Researcher: The target is the sensory transduction protein RegX3 from Bacillota, possibly just one domain of it: MKLNEEEKKIFEDFLSFLQLHPELKKWELSSEPVLSLPDLEIDPSQRLVRCNQKEVGLTAKEYSLLCLLTVNNGRVLTYSQIYEKVWGEALTINERGTIGYHVRNLRKKLYSADPHHPFIIESVREVGYRFQTTS

The starting binder is an antibody Fv: VH: QVQLVQSGAEVKKPGASVKVSCKASGYTFTDYSINWVRQAPGQGLEWMGWIDPGNGNTDYAQKVQGRVTMTADTSTSTAYMDLRSLRSDDTAVYYCARGPVYPDDEGGDVWGQGTTVTVSS VL: DIVMTQTPLSLSVTPGQPASISCKSSQSLDDPYGDTPLYWYLQKPGQPPQLLIYEVSNRASGVPDRFSGSGSGTDFTLKISRVEAEDVGIYYCMQDTVPGTTFGQGTKVEIK

Backbone model:
């Protein structure tokens, strides 16, 4: 876990609090923050996704795609960029077909949780995909 | 090579249940949903639902909601479709598929060979 | 549910002649994400279905270029420029929009 000086101080204060409350010492802190956007919550420590406060069950690839796209909110990611980050340098590659299959299933699951979610995973024709919050 | 191999044909009476298996090989089982599609004799294709093998989540077509249970065993890479309270109009060939969406580079759109279920009194 | 309607339901074609199959949806398949998830499948006699065309007009791997798809909105067409004996079977269009998947009723293609 990498922390700046202010975060280190807060963390040390929290550890001191735990020492005073031994019933809480079995509790481990997550080193990763919860990503919270309008109507979407991603908790990497639990690999948990909620849309409209409803848990959304995703496959490993769908989860990785959602994380990658939301971290780059508003930016177009190319098929190659997405494939390299989610699949790595796998030996069997058809980037567009593979990505499209998982994006479609991901879209369906988010729609099922909230048909009116205030975000979109849009296809940028011949380039890739973009996650975008809508107003 | 990506492959889905289904269990053999079944003959059932009305009111019984049937459980069809679908063994996957050649790919990471938990990366893809398994869809179930059936085809009555002389009829078209009917989507029944899907399962995510890694977390057990499912979605069922309205027509079979309440009578179907889809499960998966990740230790054997096998998906199952259990259809209860069988009627004569459940007579069909039942397919599992990694699809029927468009292909990807990990073997594309793959269908099992089909399992014939006959429901007769 | 989006209803997919195919015409004709049956088609007898002289070898080497073209064939055309229409698929109409009860509502637009142009989704808000910038995609049109409309697919064509061929089910040859005694076989499971196999993908021919994905996203309206893209041929799946190994599909001959005599197969082409076109269309937008609610109207879609599969064309076979020169029908061969191996093309016999039942052709299905399929839509895979949010919220669900539905198939057309099928078009049986025969050689006469």
């Amino acid at each position: 876990m990498k922390l700046n000086e202010e975060e280190k101080k807060i963390f040390e204060d929290f550890l001191s609090f735990l020492q005073l409350h031994p019933e809480l010492k079995k509790w481990e802190l997550s080193s990763e923050p919860v990503l919270s956007l309008p109507d979407l919550e991603i908790d990497p420590s639990q690999r948990l996704v909620r849309c409209n406060q409803k848990e959304v069950g995703l496959t490993a690839k769908e989860y990785s795609l959602l994380c990658l796209l939301t971290v780059n909110n508003g930016r177009v990611l190319t098929y190659s960029q997405i494939y390299e980050k989610v699949w790595g340098e796998a030996l069997t590659i058809n980037e567009r077909g593979t990505i499209g299959y998982h994006v479609r299933n991901l879209r369906k699951k988010l729609y099922s949780a909230d048909p009116h979610h205030p975000f979109i995973i849009e296809s940028v024709r011949e380039v890739g995909y973009r996650f975008q919050t809508t107003s | 090579q990506v492959q889905l191999v289904q269990s053999g044909a079944e003959v059932k009476k009305p009111g019984a249940s049937v459980k069809v298996s679908c063994k996957a090989s050649g790919y990471t089982f938990t990366d893809y949903s398994i869809n179930w599609v059936r085809q009555a004799p002389g009829q078209g294709l009917e989507w029944m639902g899907w399962i995510d093998p890694g977390n057990g989540n499912t979605d069922y077509a309205q027509k079979v909601q309440g009578r179907v249970t889809m499960t998966a065993d990740t230790s054997t890479s096998t998906a199952y479709m259990d259809l209860r309270s069988l009627r004569s109009d459940d007579t069909a060939v039942y397919y599992c598929a990694r699809g029927p969406v468009y292909p990807d580079d990990e073997g594309g759109d793959v269908w099992g060979q089909g399992t014939t279920v006959t429901v007769s009194s | 549910d989006i209803v997919m309607t195919q015409t004709p339901l049956s088609l007898s074609v002289t070898p080497g002649q073209p064939a055309s199959i229409s698929c109409k949806s009860s509502q637009s398949l142009d989704d808000p994400y910038g995609d049109t998830p409309l697919y064509w499948y061929l089910q040859k006699p005694g076989q499971p279905p196999q993908l021919l065309i994905y996203e309206v007009s893209n041929r799946a791997s190994g599909v001959p270029d005599r197969f082409s798809g076109s269309g937008s909105g609610t109207d879609f067409t599969l064309k076979i420029s020169r029908v061969e004996a191996e093309d016999v079977g039942i052709y299905y269009c399929m839509q895979d929009t949010v919220p669900g998947t539905t198939f057309g009723q099928g078009t049986k293609v025969e050689i006469k």

Where do they meet?

Modeller: Mainly along the target helix carrying Y101, R104, R107, K108 and K109, flanked by K61 and the strand around S123. Antibody carboxylates face much of this positive charge. Antibody residues are marked VH or VL, the rest are the target's, and numbering runs sequentially along each chain. All structures and changes in binding here are computed, not measured.

Researcher: What does VL Y33D do?

Modeller: In CDR-L1, the tyrosine rests against R107 and I120, and its backbone hydrogen-bonds to that of S123. The mutant comes out level in the prediction with the parent, the best design so far, which stays. Aspartate keeps the backbone bond, touches I121 and forms a salt bridge with R107, perhaps compensating for the lost ring.

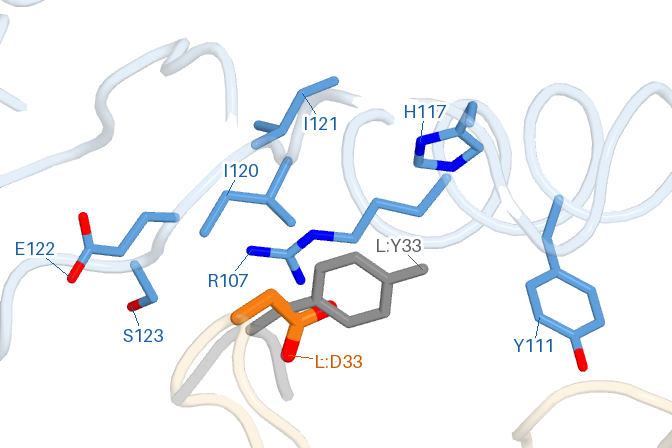
VL Y33D near R107, I120 and S123, with the old side chain gray, the new one orange and target residues blue. These views use one predicted model apiece and draw its polar contacts as dashes; the discussion ignores those that don't recur across predictions.

Researcher: And VL G34D?

Modeller: The glycine just brushes S123. This mutant comes out far behind in the prediction. Aspartate lies against R107 and pairs with its charge, while VL Y33 gains contact with E122. Those contacts don't explain the setback.

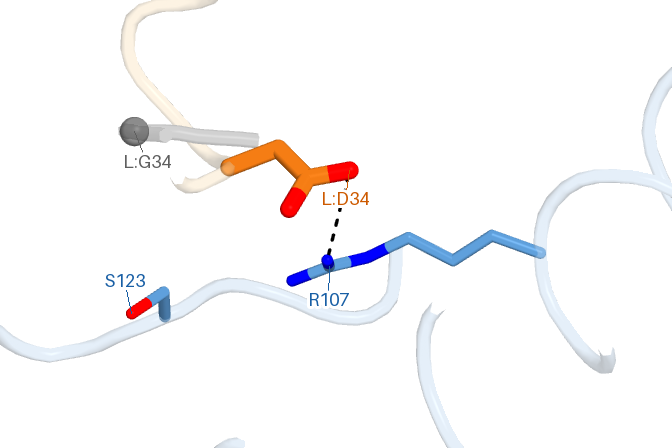
VL G34D beside R107 and S123.

Researcher: What about VH D31Q/P103Y with VL D31L?

Modeller: VH D31, in CDR-H1, forms a salt bridge with K61; the other two have no stable target contact. The prediction puts the mutant far behind. It has no reliable pose, so there are no new contacts to read. Losing the bridge may matter, but the three swaps can't be separated here.

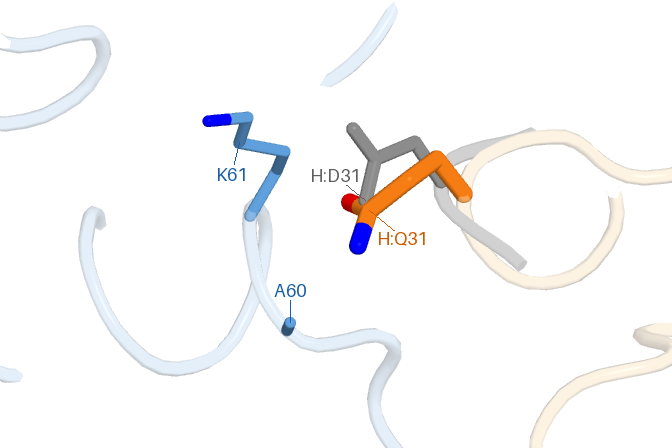
VH D31Q beside A60 and K61.

Researcher: VH D104L?

Modeller: This CDR-H3 aspartate grazes N94, G97 and T98. Mutant and parent come out about even. Leucine grazes the same residues, while VH V101 loses its packing against target Y101. The charge here seems dispensable.

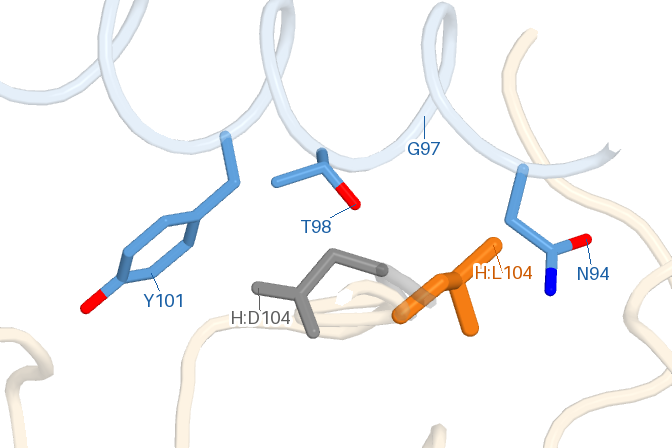
VH D104L near N94, G97, T98 and Y101.

Researcher: What happens with VH D31L?

Modeller: That replaces the aspartate paired with K61, this time alone. It comes out far behind in the prediction, with no dependable pose. Neither leucine nor the earlier glutamine is charged, which suggests that the bridge to K61 helps anchor the antibody.

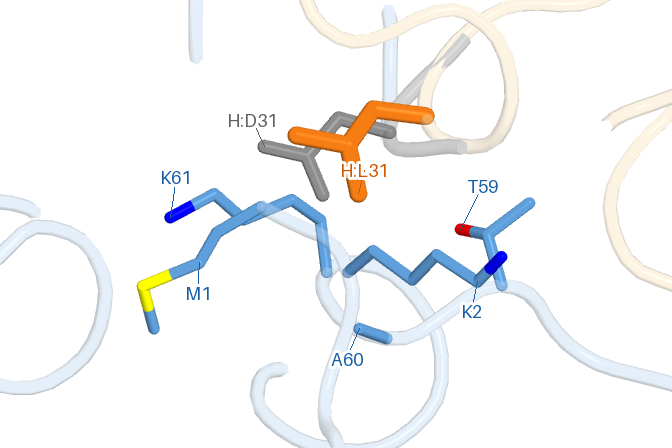
VH D31L near T59, A60 and K61.

Researcher: And VH D52E/Y102H/D104G?

Modeller: VH D52, in CDR-H2, touches T59 and bridges to K109, close to the like-charged E62. VH Y102 covers G97 and G100, and VH D104 skims the surface around N94. The prediction is roughly a tie. Glutamate keeps the aspartate's contacts, while histidine and glycine touch only lightly. VH S33 gains a hydrogen bond to Y101, but VH W50 leaves K109 and VL Y33 loses its backbone bond. Gains and losses may cancel, and the starting design remains the parent.

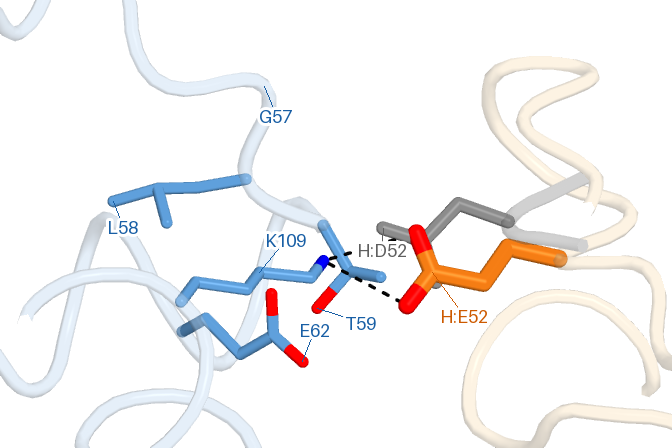
VH D52E near T59, E62 and K109.

Researcher: How does VL P99K fare?

Modeller: This CDR-L3 proline makes no lasting contact with the target. The mutant comes out ahead in the prediction and becomes the parent. Lysine just reaches Y111, and VH Y102 gains packing against Y101. With no new salt bridge, the benefit may come from freeing the loop of proline's backbone constraint.

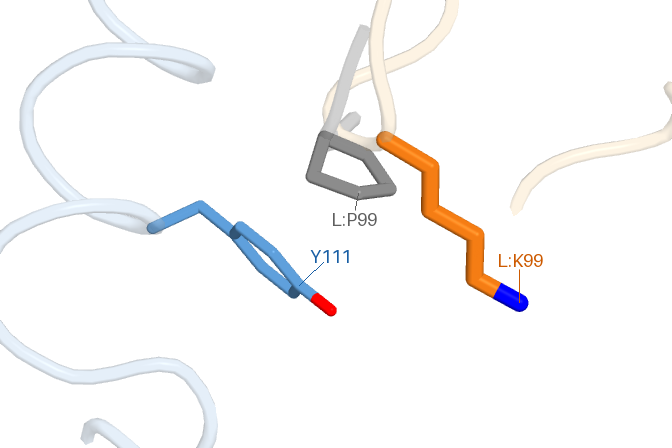
VL P99K beside Y111.

Researcher: What about VH P100L?

Modeller: In this parent, that CDR-H3 proline also lacks a stable contact. The swap comes out level and isn't kept. Leucine brushes Y101 and VH S33 gains a hydrogen bond to it, apparently too little to matter.

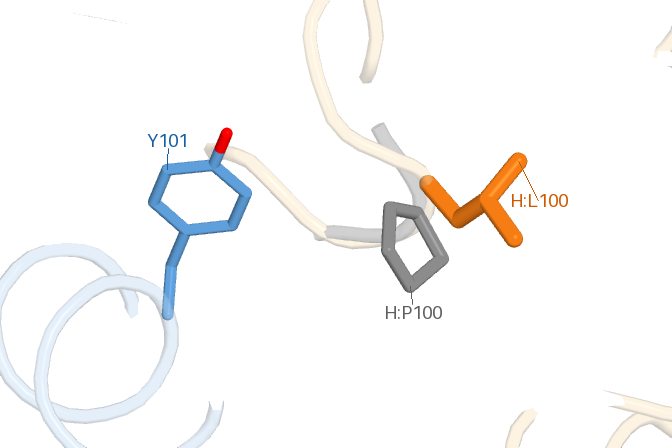
VH P100L beside target Y101.

Researcher: And its neighbour, VH G99V?

Modeller: The glycine only grazes Y101. The prediction puts this mutant ahead, so the valine joins VL K99 in the parent. Its own contact remains slight. Elsewhere, VL K99 settles against Y111 and the bridge from VH D31 to K61 firms up, while VH Y102 loses packing with Y101 and VL D96 with R104. Valine may act indirectly, by restricting a flexible loop.

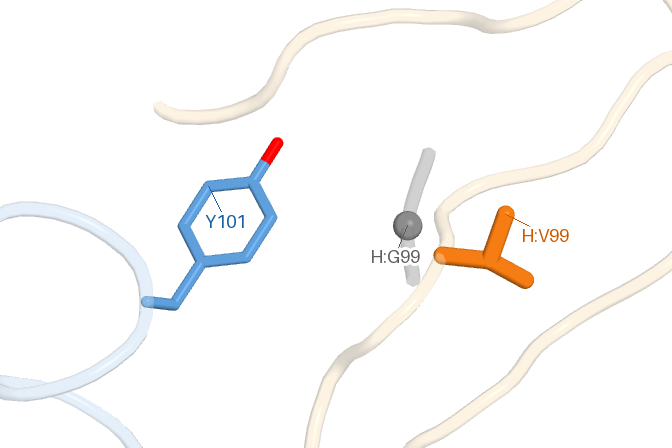
VH G99V beside target Y101.

Researcher: What does VL Y33D do in this parent?

Modeller: The tyrosine still lies against R107 and I120, its backbone bonded to S123. Again the prediction is even, and tyrosine stays. Aspartate bridges to R107 and preserves the backbone bond, so either side chain seems to serve.

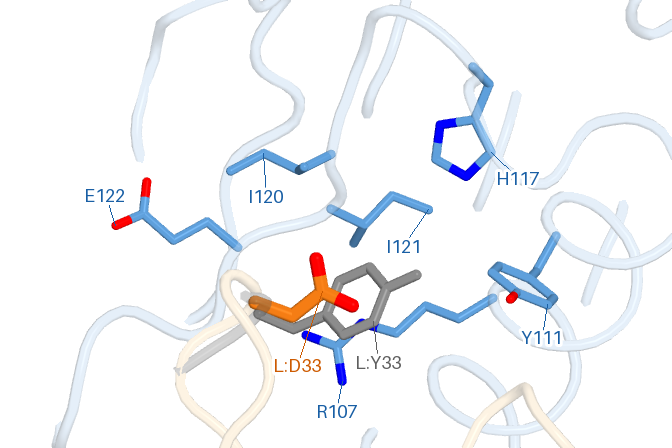
VL Y33D near R107, I120 and I121.

Researcher: VH V99L/P100L/D109E?

Modeller: VH V99 brushes Y101, the backbone of VH P100 now hydrogen-bonds to R104, and VH D109 has no stable target contact. This mutant comes out level and isn't carried forward. The contacts at all three positions are unchanged, so the larger side chains seem tolerated without adding anything.

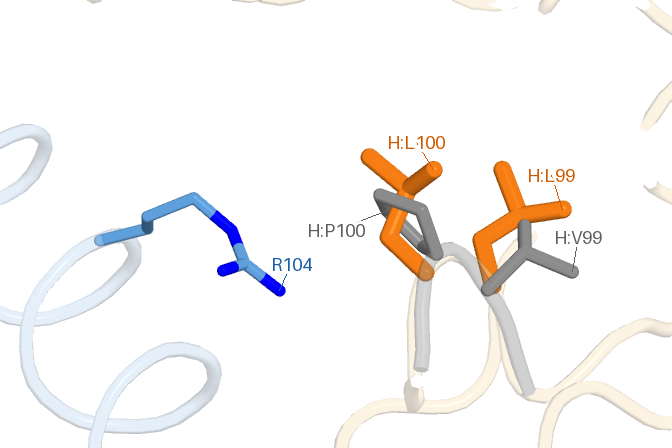
VH V99L/P100L near R104.

Researcher: And VH P100L alone, now beside the valine?

Modeller: The proline's contact is that backbone bond to R104. The mutant comes out behind in the prediction. Leucine finds no steady partner, VH Y102 loses its packing and hydrogen bond with R104, and VH D105 leaves N94. New contacts with R96 and H102 apparently don't compensate. Since this leucine was tolerated in other settings, its effect probably depends on how its neighbours shape the loop.

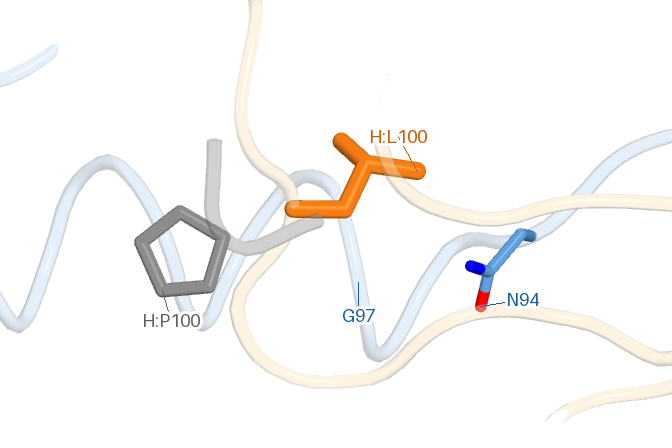
VH P100L near N94 and G97, with the old binder laid onto the new pose.

Researcher: What about VL D35S?

Modeller: This CDR-L1 aspartate bridges to R107 and hydrogen-bonds to S123. The swap lands far behind in the prediction. Serine scarcely reaches either, and VH Y102 loses its hold on R104. A short, neutral side chain probably leaves R107 without the countercharge it needs.

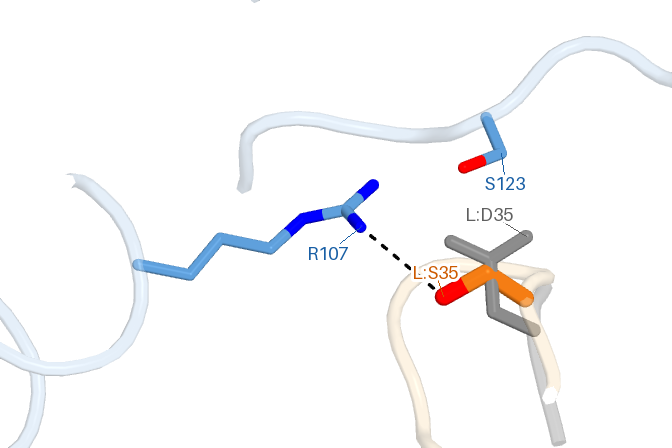
VL D35S beside R107 and S123.

Researcher: VH V101Y?

Modeller: The valine sits against target Y101. The mutant draws level in the prediction, leaving the parent unchanged. Tyrosine keeps that contact and adds packing and a hydrogen bond with T98. The cost of stripping water from the hydroxyls may offset the gain.

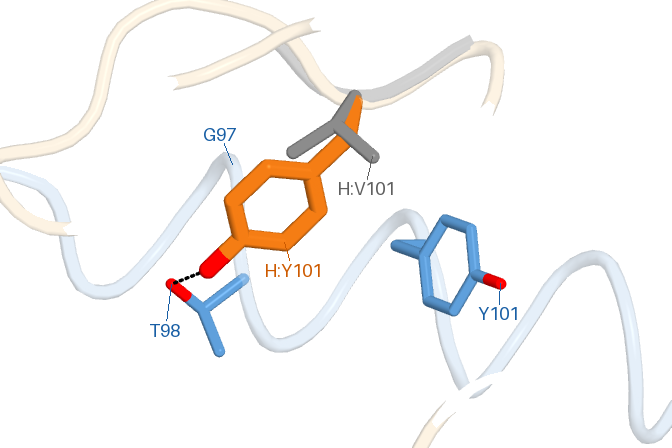
VH V101Y near target G97, T98 and Y101.

Researcher: And VH V99L/P100L with VL G34D?

Modeller: VH V99 grazes Y101, VH P100 bonds to R104 through its backbone, and VL G34 brushes S123. The combination comes out ahead in the prediction and becomes the parent. VH L99 still only grazes Y101, but VH L100 packs against it as VH V101 lets go. VL D34 bridges to both R104 and R107 and touches S123, while VL D35 switches from R107 to R125.

VL G34D alone fell far behind the starting design, bridging only to R107, and the leucines came out level alongside VH D109E. The swaps may therefore cooperate, letting two aspartates engage three arginines. The parent has also changed since VL G34D first appeared, so no single swap earns the credit.

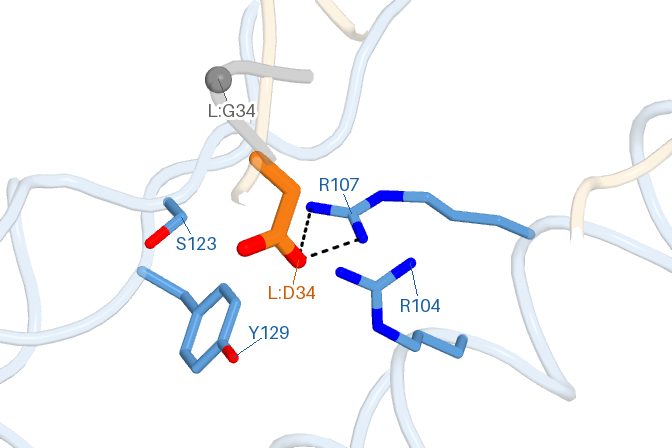
VL G34D near R104, R107, S123 and Y129.

Researcher: Which design is best overall?

Modeller: That one, carrying VH G99L/P100L and VL G34D/P99K. It comes out far ahead of the start in the prediction, with a confidently modelled interface: VH: QVQLVQSGAEVKKPGASVKVSCKASGYTFTDYSINWVRQAPGQGLEWMGWIDPGNGNTDYAQKVQGRVTMTADTSTSTAYMDLRSLRSDDTAVYYCARLLVYPDDEGGDVWGQGTTVTVSS VL: DIVMTQTPLSLSVTPGQPASISCKSSQSLDDPYDDTPLYWYLQKPGQPPQLLIYEVSNRASGVPDRFSGSGSGTDFTLKISRVEAEDVGIYYCMQDTVKGTTFGQGTKVEIK

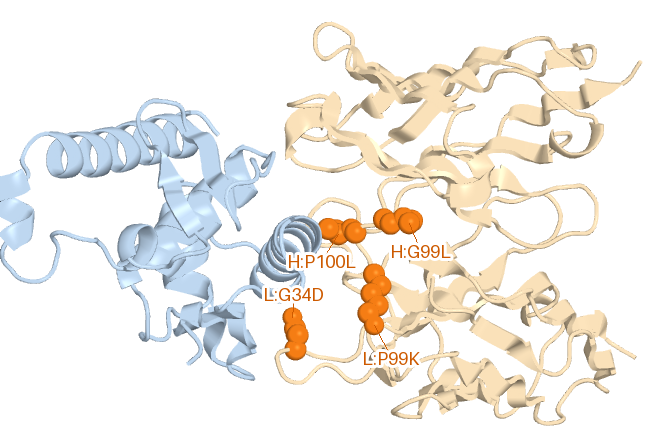
The whole final complex, with the target pale blue, the binder pale orange and side chains that differ from the start as orange spheres.

Researcher: So what does this target want from a binder?

Modeller: The predictions favor well-placed carboxylates facing its basic residues: VH D31 at K61, an acid at VH 52 for K109, VL D96 at K108, and VL D34 and D35 at R104, R107 and R125. Single swaps support VH D31 and VL D35 most directly.

Around those, they favor aromatic or aliphatic packing: VH Y32, L100 and Y102 against target Y101, and VL V98 and K99 against Y111. VL 33 accepts tyrosine or aspartate, and VH 101 and 104 tolerate change without benefit.

They argue against neutralizing VH D31 or VL D35, and against adding VL G34D or VH P100L alone. An extra salt bridge or hydrogen bond need not improve predicted binding; its value seems to depend on the surrounding loops.